# Swaps in a minibinder against a DUF86 protein

The target is a DUF86 domain-containing protein from Chloroflexota.

Target sequence: MIRYRSDRLRALISALLESRDRLTSLAHMSFEEFIEDPHRAGSARYHLIVSAEAVVDIAHHLIAQNRWRTPETYGEAVQILEERQVISNELAQRLQGLIRLRNRLVHRYWETDDRAVFETIPEALRDIEDFIRAIGASTGLSSEA

Starting binder: DEEAFHRLMKRLFRPFAFALAHAPGSAARRLYRAFQRYARRRYGPLLRRYGKRNAFLRENFDF

Backbone model:
């Protein structure tokens, strides 16, 4: 039985869905279309960062509401969800990858060019969608929508 | 308090992340460095006080 505040969790998921929708639009483009407007690559980078932050914000909410140990890193927040069986080990590993991508985009962004960014979007979308599904399954929230 | 500081730093981070995401390469490095310098100068003591046990602060700020 996982405790959560319904209004807060819905708001956090809504924020993640907004970034998912933006990334979906970008993923439907060809790479040529993607680089045609430099704001598209900026939007992709921004929403990859924000979606990783939203995943972690959801994790922090559940951790706090259930009084699990306080994570000191984003990776640990995801690890705690896996330990508590909110997400599978396989999904946890993929989300660790999303966090590493987010860290590159924030701290070493010169290491990730626009083609690399574009090529990550489909996997990031699968990770985000699987995470939302796992949260819904663990909490029952999506079954009530 | 810690929650108020967290909210303040998240509010500061979001426009920085947007600007960083849209910056060209050399400008992004300068922007990142300037942001970190500003945060350390303005909020260094609070970052050191709260940051070690706060994943958001630890992941996003140098202190």
């Amino acid at each position: 039985m996982i405790r959560y505040r319904s209004d807060r969790l819905r708001a956090l998921i809504s924020a993640l869905l907004e970034s998912r929708d933006r990334l979906t639009s970008l993923a439907h483009m060809s790479f040529e279309e993607f680089i045609e407007d430099p704001h598209r690559a900026g939007s992709a980078r921004y929403h990859l960062i924000v979606s990783a932050e939203a995943v972690v914000d959801i994790a922090h909410h559940l951790i706090a509401q259930n009084r699990w140990r306080t994570p000191e890193t984003y990776g640990e927040a995801v690890q705690i969800l896996e330990e508590r069986q909110v997400i599978s080990n396989e999904l946890a590993q993929r989300l660790q990858g999303l966090i590493r991508l987010r860290n590159r985009l924030v701290h070493r962004y010169w290491e990730t060019d626009d083609r690399a960014v574009f090529e990550t979007i489909p996997e990031a979308l699968r990770d985000i969608e699987d995470f939302i599904r796992a949260i819904g399954a663990s909490t029952g929230l999506s079954s009530e929508a | 308090d810690e929650e108020a500081f967290h909210r303040l730093m998240k509010r500061l981070f979001r426009p920085f992340a947007f600007a960083l995401a849209h910056a060209p390469g050399s400008a992004a490095r300068r922007l990142y460095r300037a942001f970190q310098r500003y945060a350390r100068r303005r909020y260094g003591p609070l970052l050191r006080r709260y940051g070690k046990r706060n994943a958001f602060l630890r992941e996003n700020f140098d202190f």

All structures and outcomes here are computed predictions; none was measured.

## Trial 1: K10L/R14E/A55P

In the starting binder, the first incumbent, K10 forms a salt bridge with target D57, R14 lies against target Y46 and V50, and A55 meets target E72, T73 and Y74. What happens when all three change?

Result: The variant underperforms badly in silico and has no reliable pose, so the incumbent stays. Lost charge pairing or a proline straining helix 3 could be responsible.

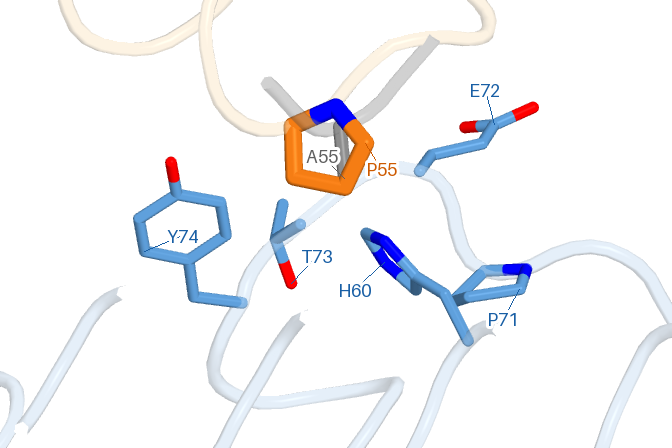
A55P overlaid on the earlier pose near target E72, T73 and Y74, with the old side chain gray, the new orange and target residues blue. Each close-up shows one of several predicted models, with close polar atoms joined by dashes; the text goes by what most predictions agree on, which may be fewer bonds.

## Trial 2: A55F

Binder A55 offers only a methyl group to target E72, T73 and Y74. How does an aromatic ring fare there?

Result: This swap is predicted to weaken binding greatly and is dropped. No dependable complex emerges, so contacts cannot explain why phenylalanine does poorly in this sequence.

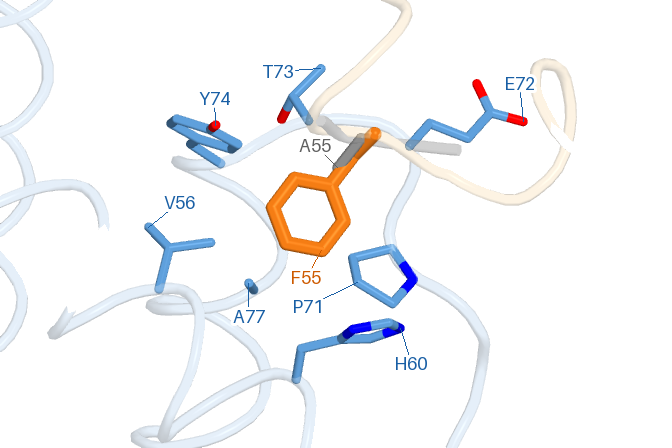
A55F among target V56, H60, P71 and Y74.

## Trial 3: E59K

E59, in binder helix 3, rests on target T73 and Y74 and hydrogen-bonds to the Y74 backbone, while its own backbone bonds to target H107. What does reversing its charge do?

Result: The swap is predicted to be severely damaging, and the binder's placement becomes uncertain. Lysine cannot accept a side-chain hydrogen bond as glutamate can, which may matter when nothing else changes.

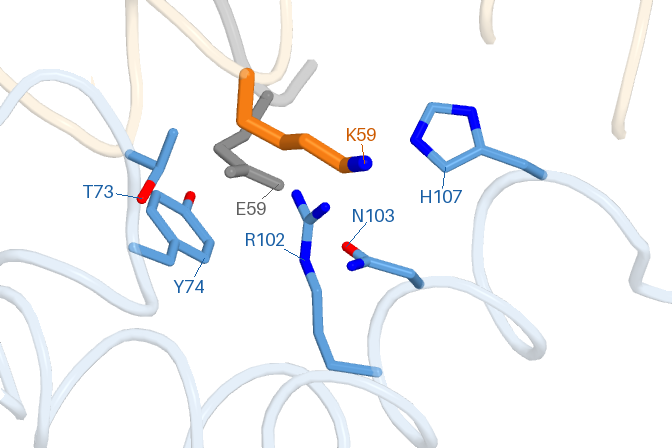
E59K beside target T73, Y74, R102 and H107.

## Trial 4: K52L/A55V/N60D

Binder loop residue K52 grazes target E72. In helix 3, A55 contacts target E72 through Y74, and N60 hydrogen-bonds to target Y74 and R102. How do two hydrophobic side chains and an acid compare?

Result: The incumbent far outperforms this variant in silico. The binder shifts: L52 skims target H60 and Y74, V55 meets target Y74 and bonds through its backbone to target R102, and D60 has no stable partner. Contacts appear at target H60 and H61, but others to target V106, Y109 and E72 vanish. That trade may explain the decline, though no single swap can be blamed.

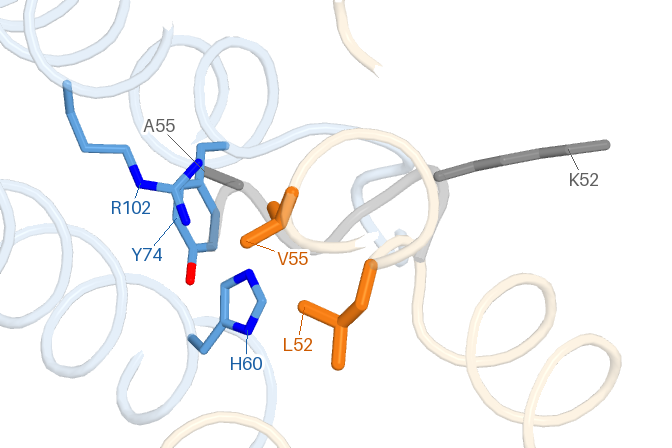
A55V and K52L near target H60, Y74 and R102, with the old binder overlaid on the variant's pose.

## Trial 5: R29L

R29, in binder helix 2, leans on target W110. What follows when leucine takes its place?

Result: Much weaker binding is predicted, with no trustworthy pose, so R29 stays. This position may prefer a long, polar side chain, but the contacts do not settle the cause.

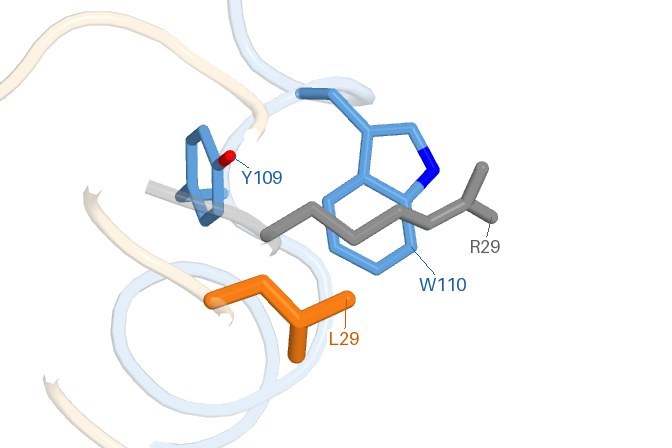
R29L next to target Y109 and W110.

## Trial 6: F18L/A23L/F56E

Binder F18 sits against target Y46, the backbone of loop residue A23 bonds to target Y109, and F56 brushes target E53 and Y74. What is the effect of removing both rings and enlarging the alanine?

Result: The set is predicted to be highly damaging and is discarded. The docking is unresolved. Reduced cover for target Y46, or a new acid near target E53, could contribute.

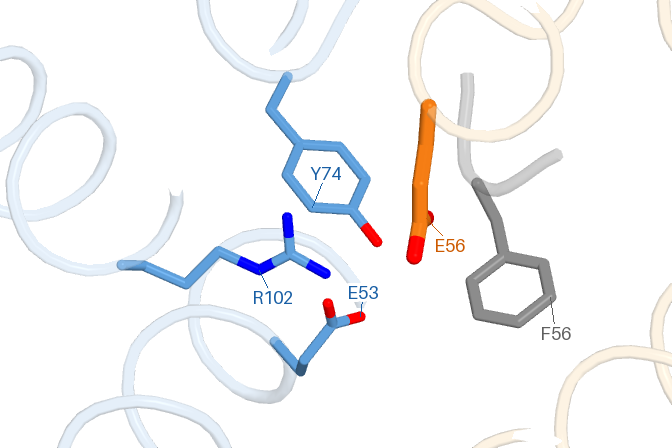
F56E overlaid on the earlier pose near target E53, Y74 and R102.

## Trial 7: A21D

A21, in binder helix 1, nestles against target R45 and Y46. How does aspartate do beside that arginine?

Result: It underperforms heavily in silico, yielding no credible complex, and A21 remains. Burying a carboxylate in this close fit probably costs more than pairing with target R45 could return.

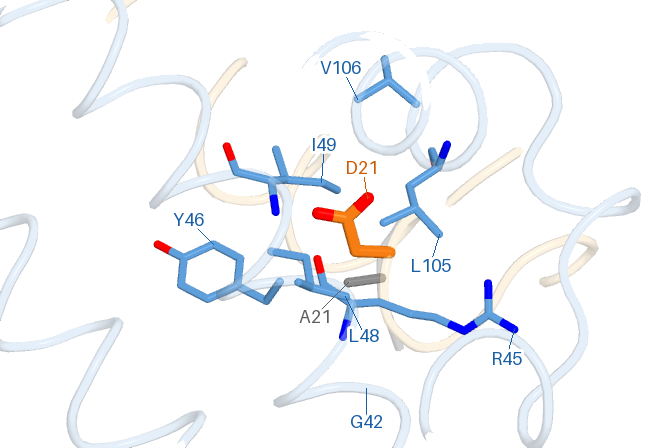
A21D overlaid on the earlier pose among target G42, R45, Y46 and I49.

## Trial 8: H22T/A28I/E59L

Binder H22 covers target G42, A28 touches target Y109, and E59 engages target T73, Y74 and H107. What do three branched side chains bring?

Result: Together they are predicted to weaken binding sharply, and none is kept. Without a settled pose the cause is unclear, although isoleucine might crowd target Y109.

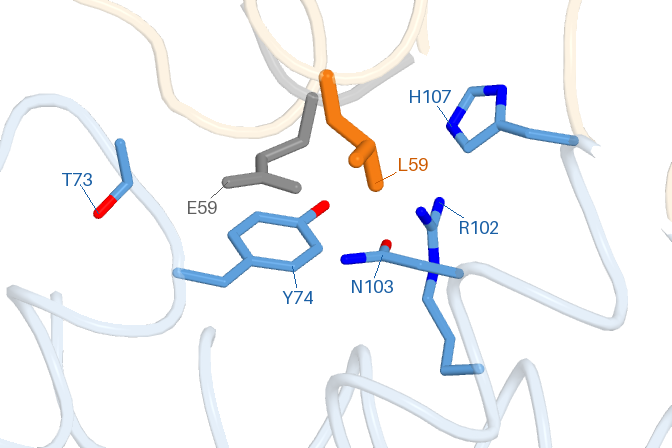
E59L overlaid on the earlier pose near target T73, Y74 and H107.

## Trial 9: L20F

L20, in binder helix 1, fits against target V106 and Y109. What does a larger hydrophobic residue do on this patch?

Result: Phenylalanine underperforms leucine by a wide margin in silico and is dropped. The binder cannot be placed reliably; perhaps a rigid ring fits the patch less well.

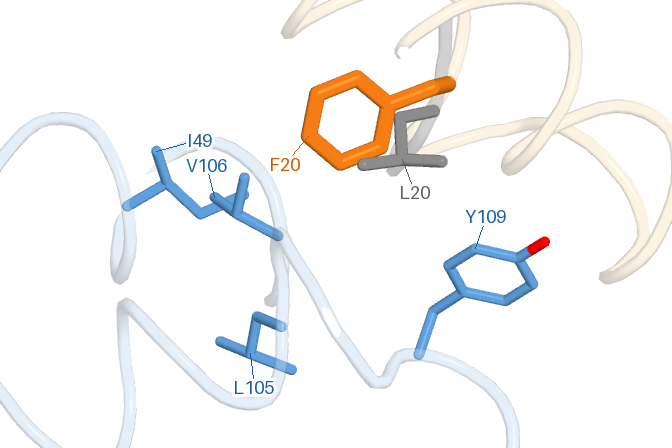
L20F near target L105, V106 and Y109.

## Trial 10: Y32H/A55F/E59K

Y32, in binder helix 2, contacts target V106 and H107 and hydrogen-bonds to the latter. Binder A55 meets target E72 through Y74, and E59 meets target T73, Y74 and H107. How do two previously tried swaps behave alongside Y32H?

Result: The combination is predicted to be advantageous and becomes the incumbent. Binder H32 now rests on target Y109, while F55 spreads across target V56, H60 and P71 through Y74. Binder K59 lies along target Y74 and N103, keeping its backbone bond to target H107. Elsewhere, binder K10 gains a salt bridge to target E53, and R58 a hydrogen bond to the target E72 backbone.

The broader packing plausibly helps. Yet A55F and E59K each underperform alone, so their effects appear to depend on context. Whether they need each other, Y32H or both is untested.

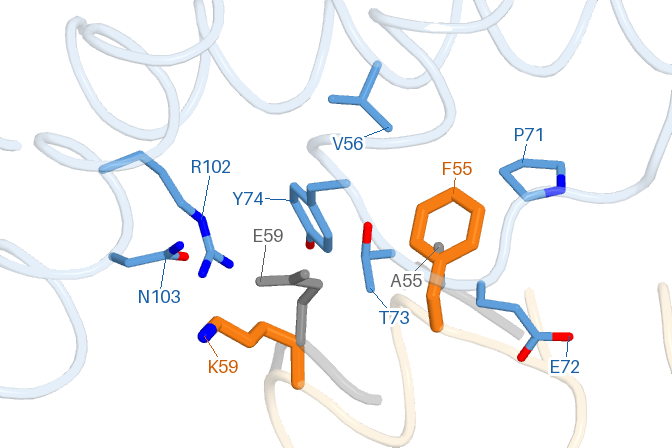
A55F and E59K with target V56, P71, Y74 and N103.

## Trial 11: A21L/A28F/R29Q

In the new incumbent, A21 touches target R45 and Y46, A28 touches target Y109, and the R29 backbone bonds to that same tyrosine. What comes of enlarging both alanines and removing the arginine's charge?

Result: The variant is predicted to bind far more weakly and is set aside. It has no clear pose. Crowding at either alanine site is a reasonable guess, though the effects cannot be separated.

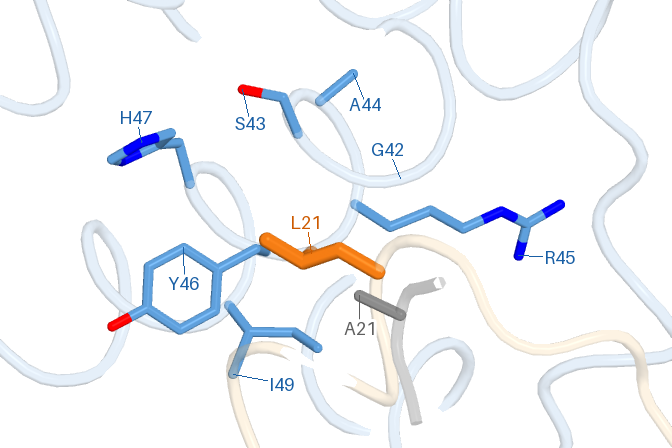
A21L overlaid on the earlier pose near target G42, R45 and Y46.

## Trial 12: H22P

H22, at the end of binder helix 1, covers target G42 and hydrogen-bonds to the target S43 backbone. How does proline fare?

Result: Proline is predicted to be very damaging, leaving the docking uncertain, so H22 stays. It cannot reproduce histidine's hydrogen bond and may distort the helix end.

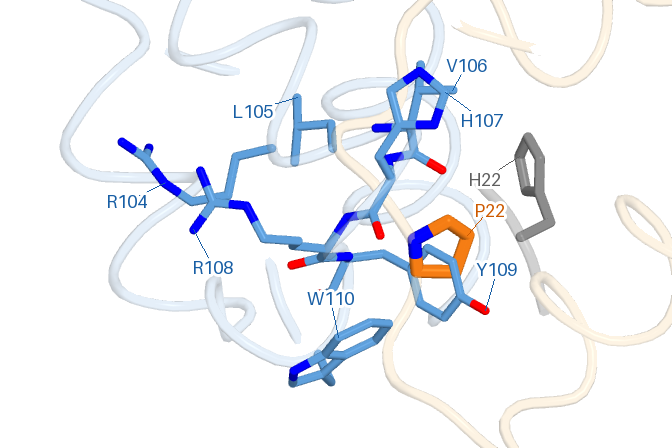
H22P overlaid on the earlier pose, with target R104 through W110 drawn.

## Trial 13: F56H

F56, in binder helix 3, makes only glancing contact with target E53 and Y74. What does a smaller, polar ring change?

Result: The incumbent greatly outperforms the variant in silico, and no firm pose is found. Such light contacts hardly explain this; F56 might instead support the binder's own fold.

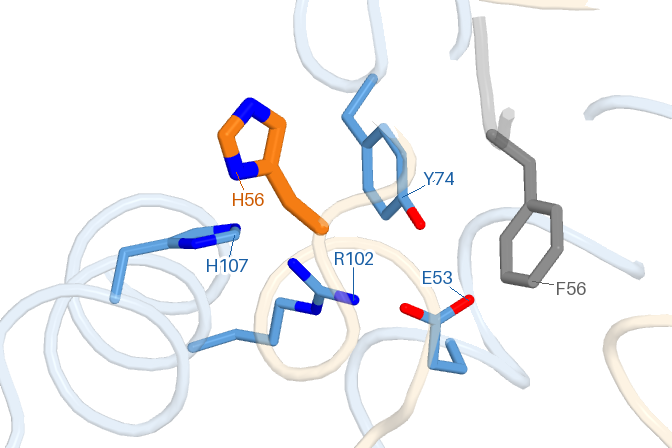
F56H overlaid on the earlier pose near target E53, Y74 and R102.

## Trial 14: P15A

P15 lies within binder helix 1 and has no lasting contact with the target. What happens with alanine?

Result: This swap is predicted to strengthen binding and joins the incumbent. A15 also lacks a steady target contact, but binder F13 now reaches target I49 and E53. Meanwhile, binder R14 stops packing against target Y46, and R29 loses its backbone bond to target Y109. Alanine restores the backbone NH that proline lacks, so a more regular helix probably seats F13 better.

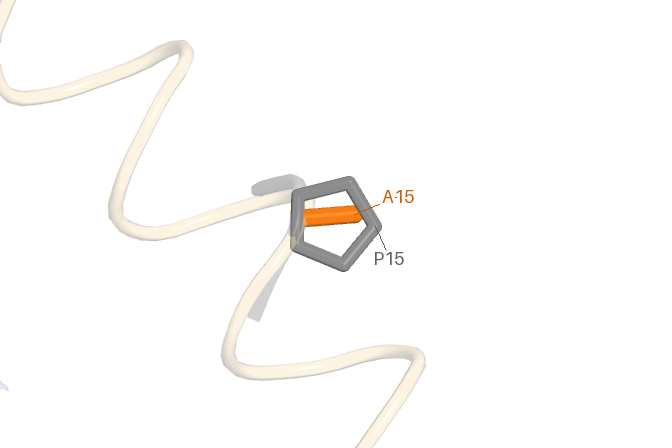
P15A, with no target residue close enough to be drawn.

## Trial 15: F13M

Binder F13 now contacts target I49, E53 and V106. How does flexible methionine compare?

Result: It underperforms markedly in silico, with no convincing pose, and F13 is retained. Hydrophobicity alone seems insufficient; the ring's shape may matter.

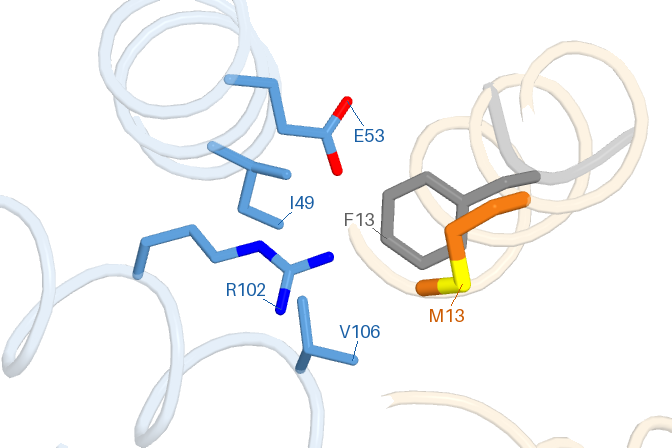
F13M among target I49, E53, R102 and V106.

## Trial 16: F13N/F55Y/R58Y

Binder F13 meets target I49, E53 and V106, and F55 spans target V56, H60 and P71 through Y74. Binder R58 holds target E72 by a salt bridge and a hydrogen bond. What follows from an asparagine and two tyrosines?

Result: The trio is predicted to be strongly damaging and is not carried forward. Its placement is unresolved. Added polarity at either packing site, or loss of the salt bridge, could be the cause.

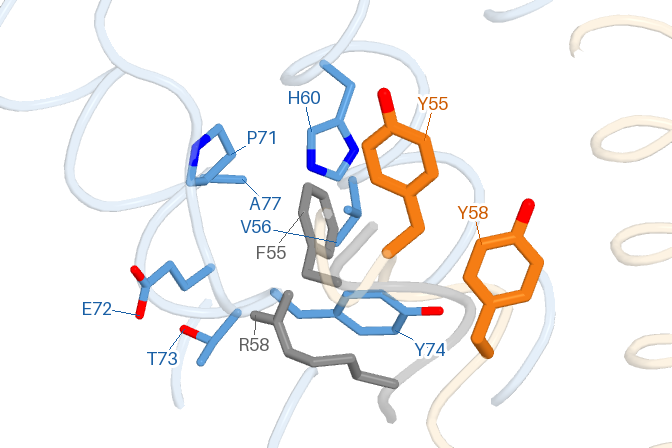
F55Y and R58Y near target V56, H60, E72 and Y74.

## Trial 17: F13W

The ring of binder F13 sits among target I49, E53 and V106. What does a bigger aromatic do?

Result: Predicted binding weakens substantially, so F13 stays. Of those three target residues, tryptophan keeps only V106, and binder A21 loses contact with target G42. The indole may be too large to seat properly, disturbing helix 1 farther along.

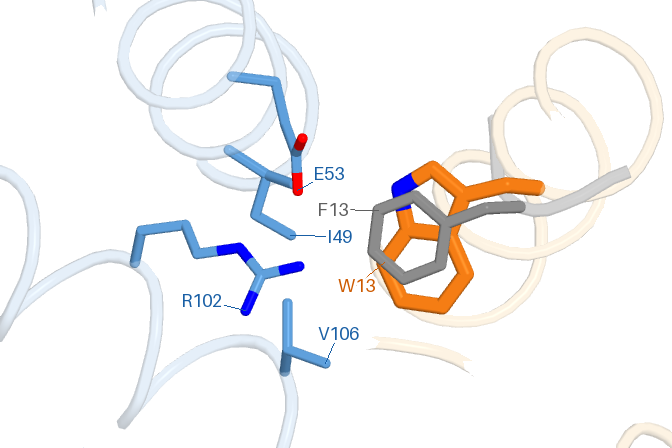
F13W beside target I49, E53, R102 and V106.

## Trial 18: A17P

A17, within binder helix 1, lies against target Y46. What is the effect of proline here?

Result: The variant underperforms severely in silico, lacks a reliable pose and is dropped. Proline likely interrupts the helix's hydrogen bonding, consistent with the predicted benefit of removing binder P15.

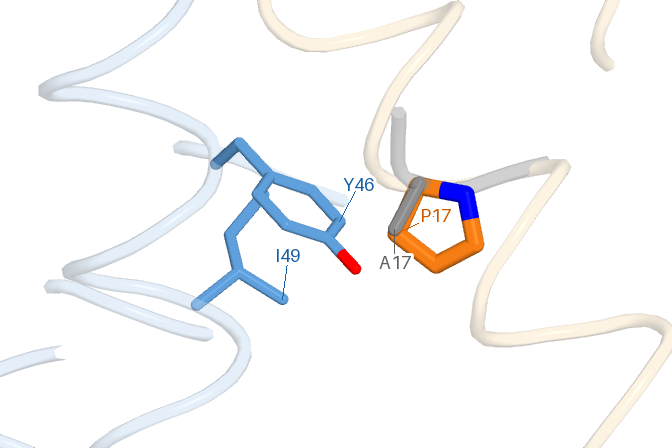
A17P overlaid on the earlier pose near target Y46 and I49.

## Trial 19: L20F/H32M/R58Y

Binder L20 contacts target V106 and Y109, H32 rests on target Y109, and R58 pairs with target E72. How does a more hydrophobic set perform?

Result: It is predicted to weaken binding greatly, and the incumbent stands. Binder F20 keeps both partners, but M32 only skims target V106 and Y58 finds no steady contact. Binder F13 also loses target V106, A21 loses target G42, and A28 loses its backbone bond to target Y109. The missing salt bridge may contribute, as may L20F, which also underperforms alone.

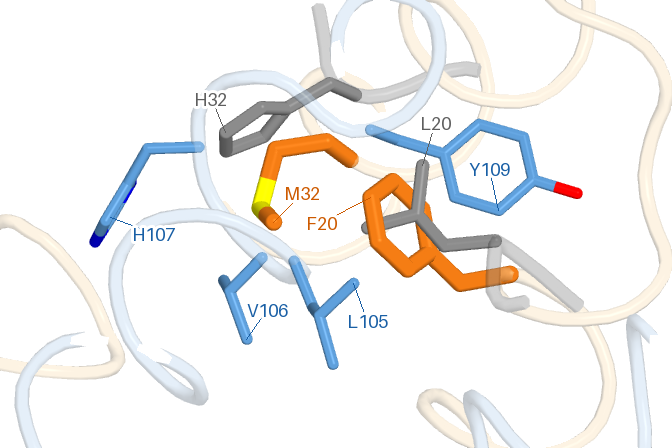
L20F and H32M near target V106, H107 and Y109.

## The design with P15A/Y32H/A55F/E59K

The best design carries the swaps from trials 10 and 14. It far outperforms the starting binder in silico, and its interface is predicted with confidence.

Final binder: DEEAFHRLMKRLFRAFAFALAHAPGSAARRLHRAFQRYARRRYGPLLRRYGKRNFFLRKNFDF

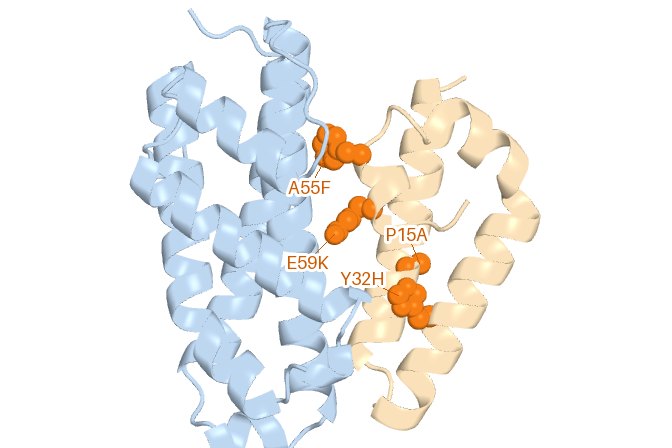
The whole final complex, with the target pale blue, the binder pale orange and side chains that differ from the start as orange spheres.

## What this target wants from a binder

Along binder helix 1, the predictions favor phenylalanine at 13, over methionine or tryptophan, against target I49, E53 and V106. Small A17 and A21 join R14 and F18 around target Y46, while L20 covers target V106 and Y109. Flanking these, positive K10 pairs with target E53 and D57, and H22 meets target G42 and S43.

In binder helix 2, the favored design sets compact A28 and the H32 ring against target Y109. In helix 3, F55 packs between target V56, H60 and the P71 to T73 loop, positive R58 pairs with target E72, long K59 follows target Y74, and neutral N60 hydrogen-bonds to target Y74 and R102. Binder H32, F55 and K59 are supported only as a set.

The predictions disfavor proline in binder helix 1, an acid at 21, phenylalanine at 20, leucine at 29 and polar replacements for F56. Binder positions 15 and 56 also suggest that a residue can matter with little or no target contact, probably by shaping the surface that the binder presents.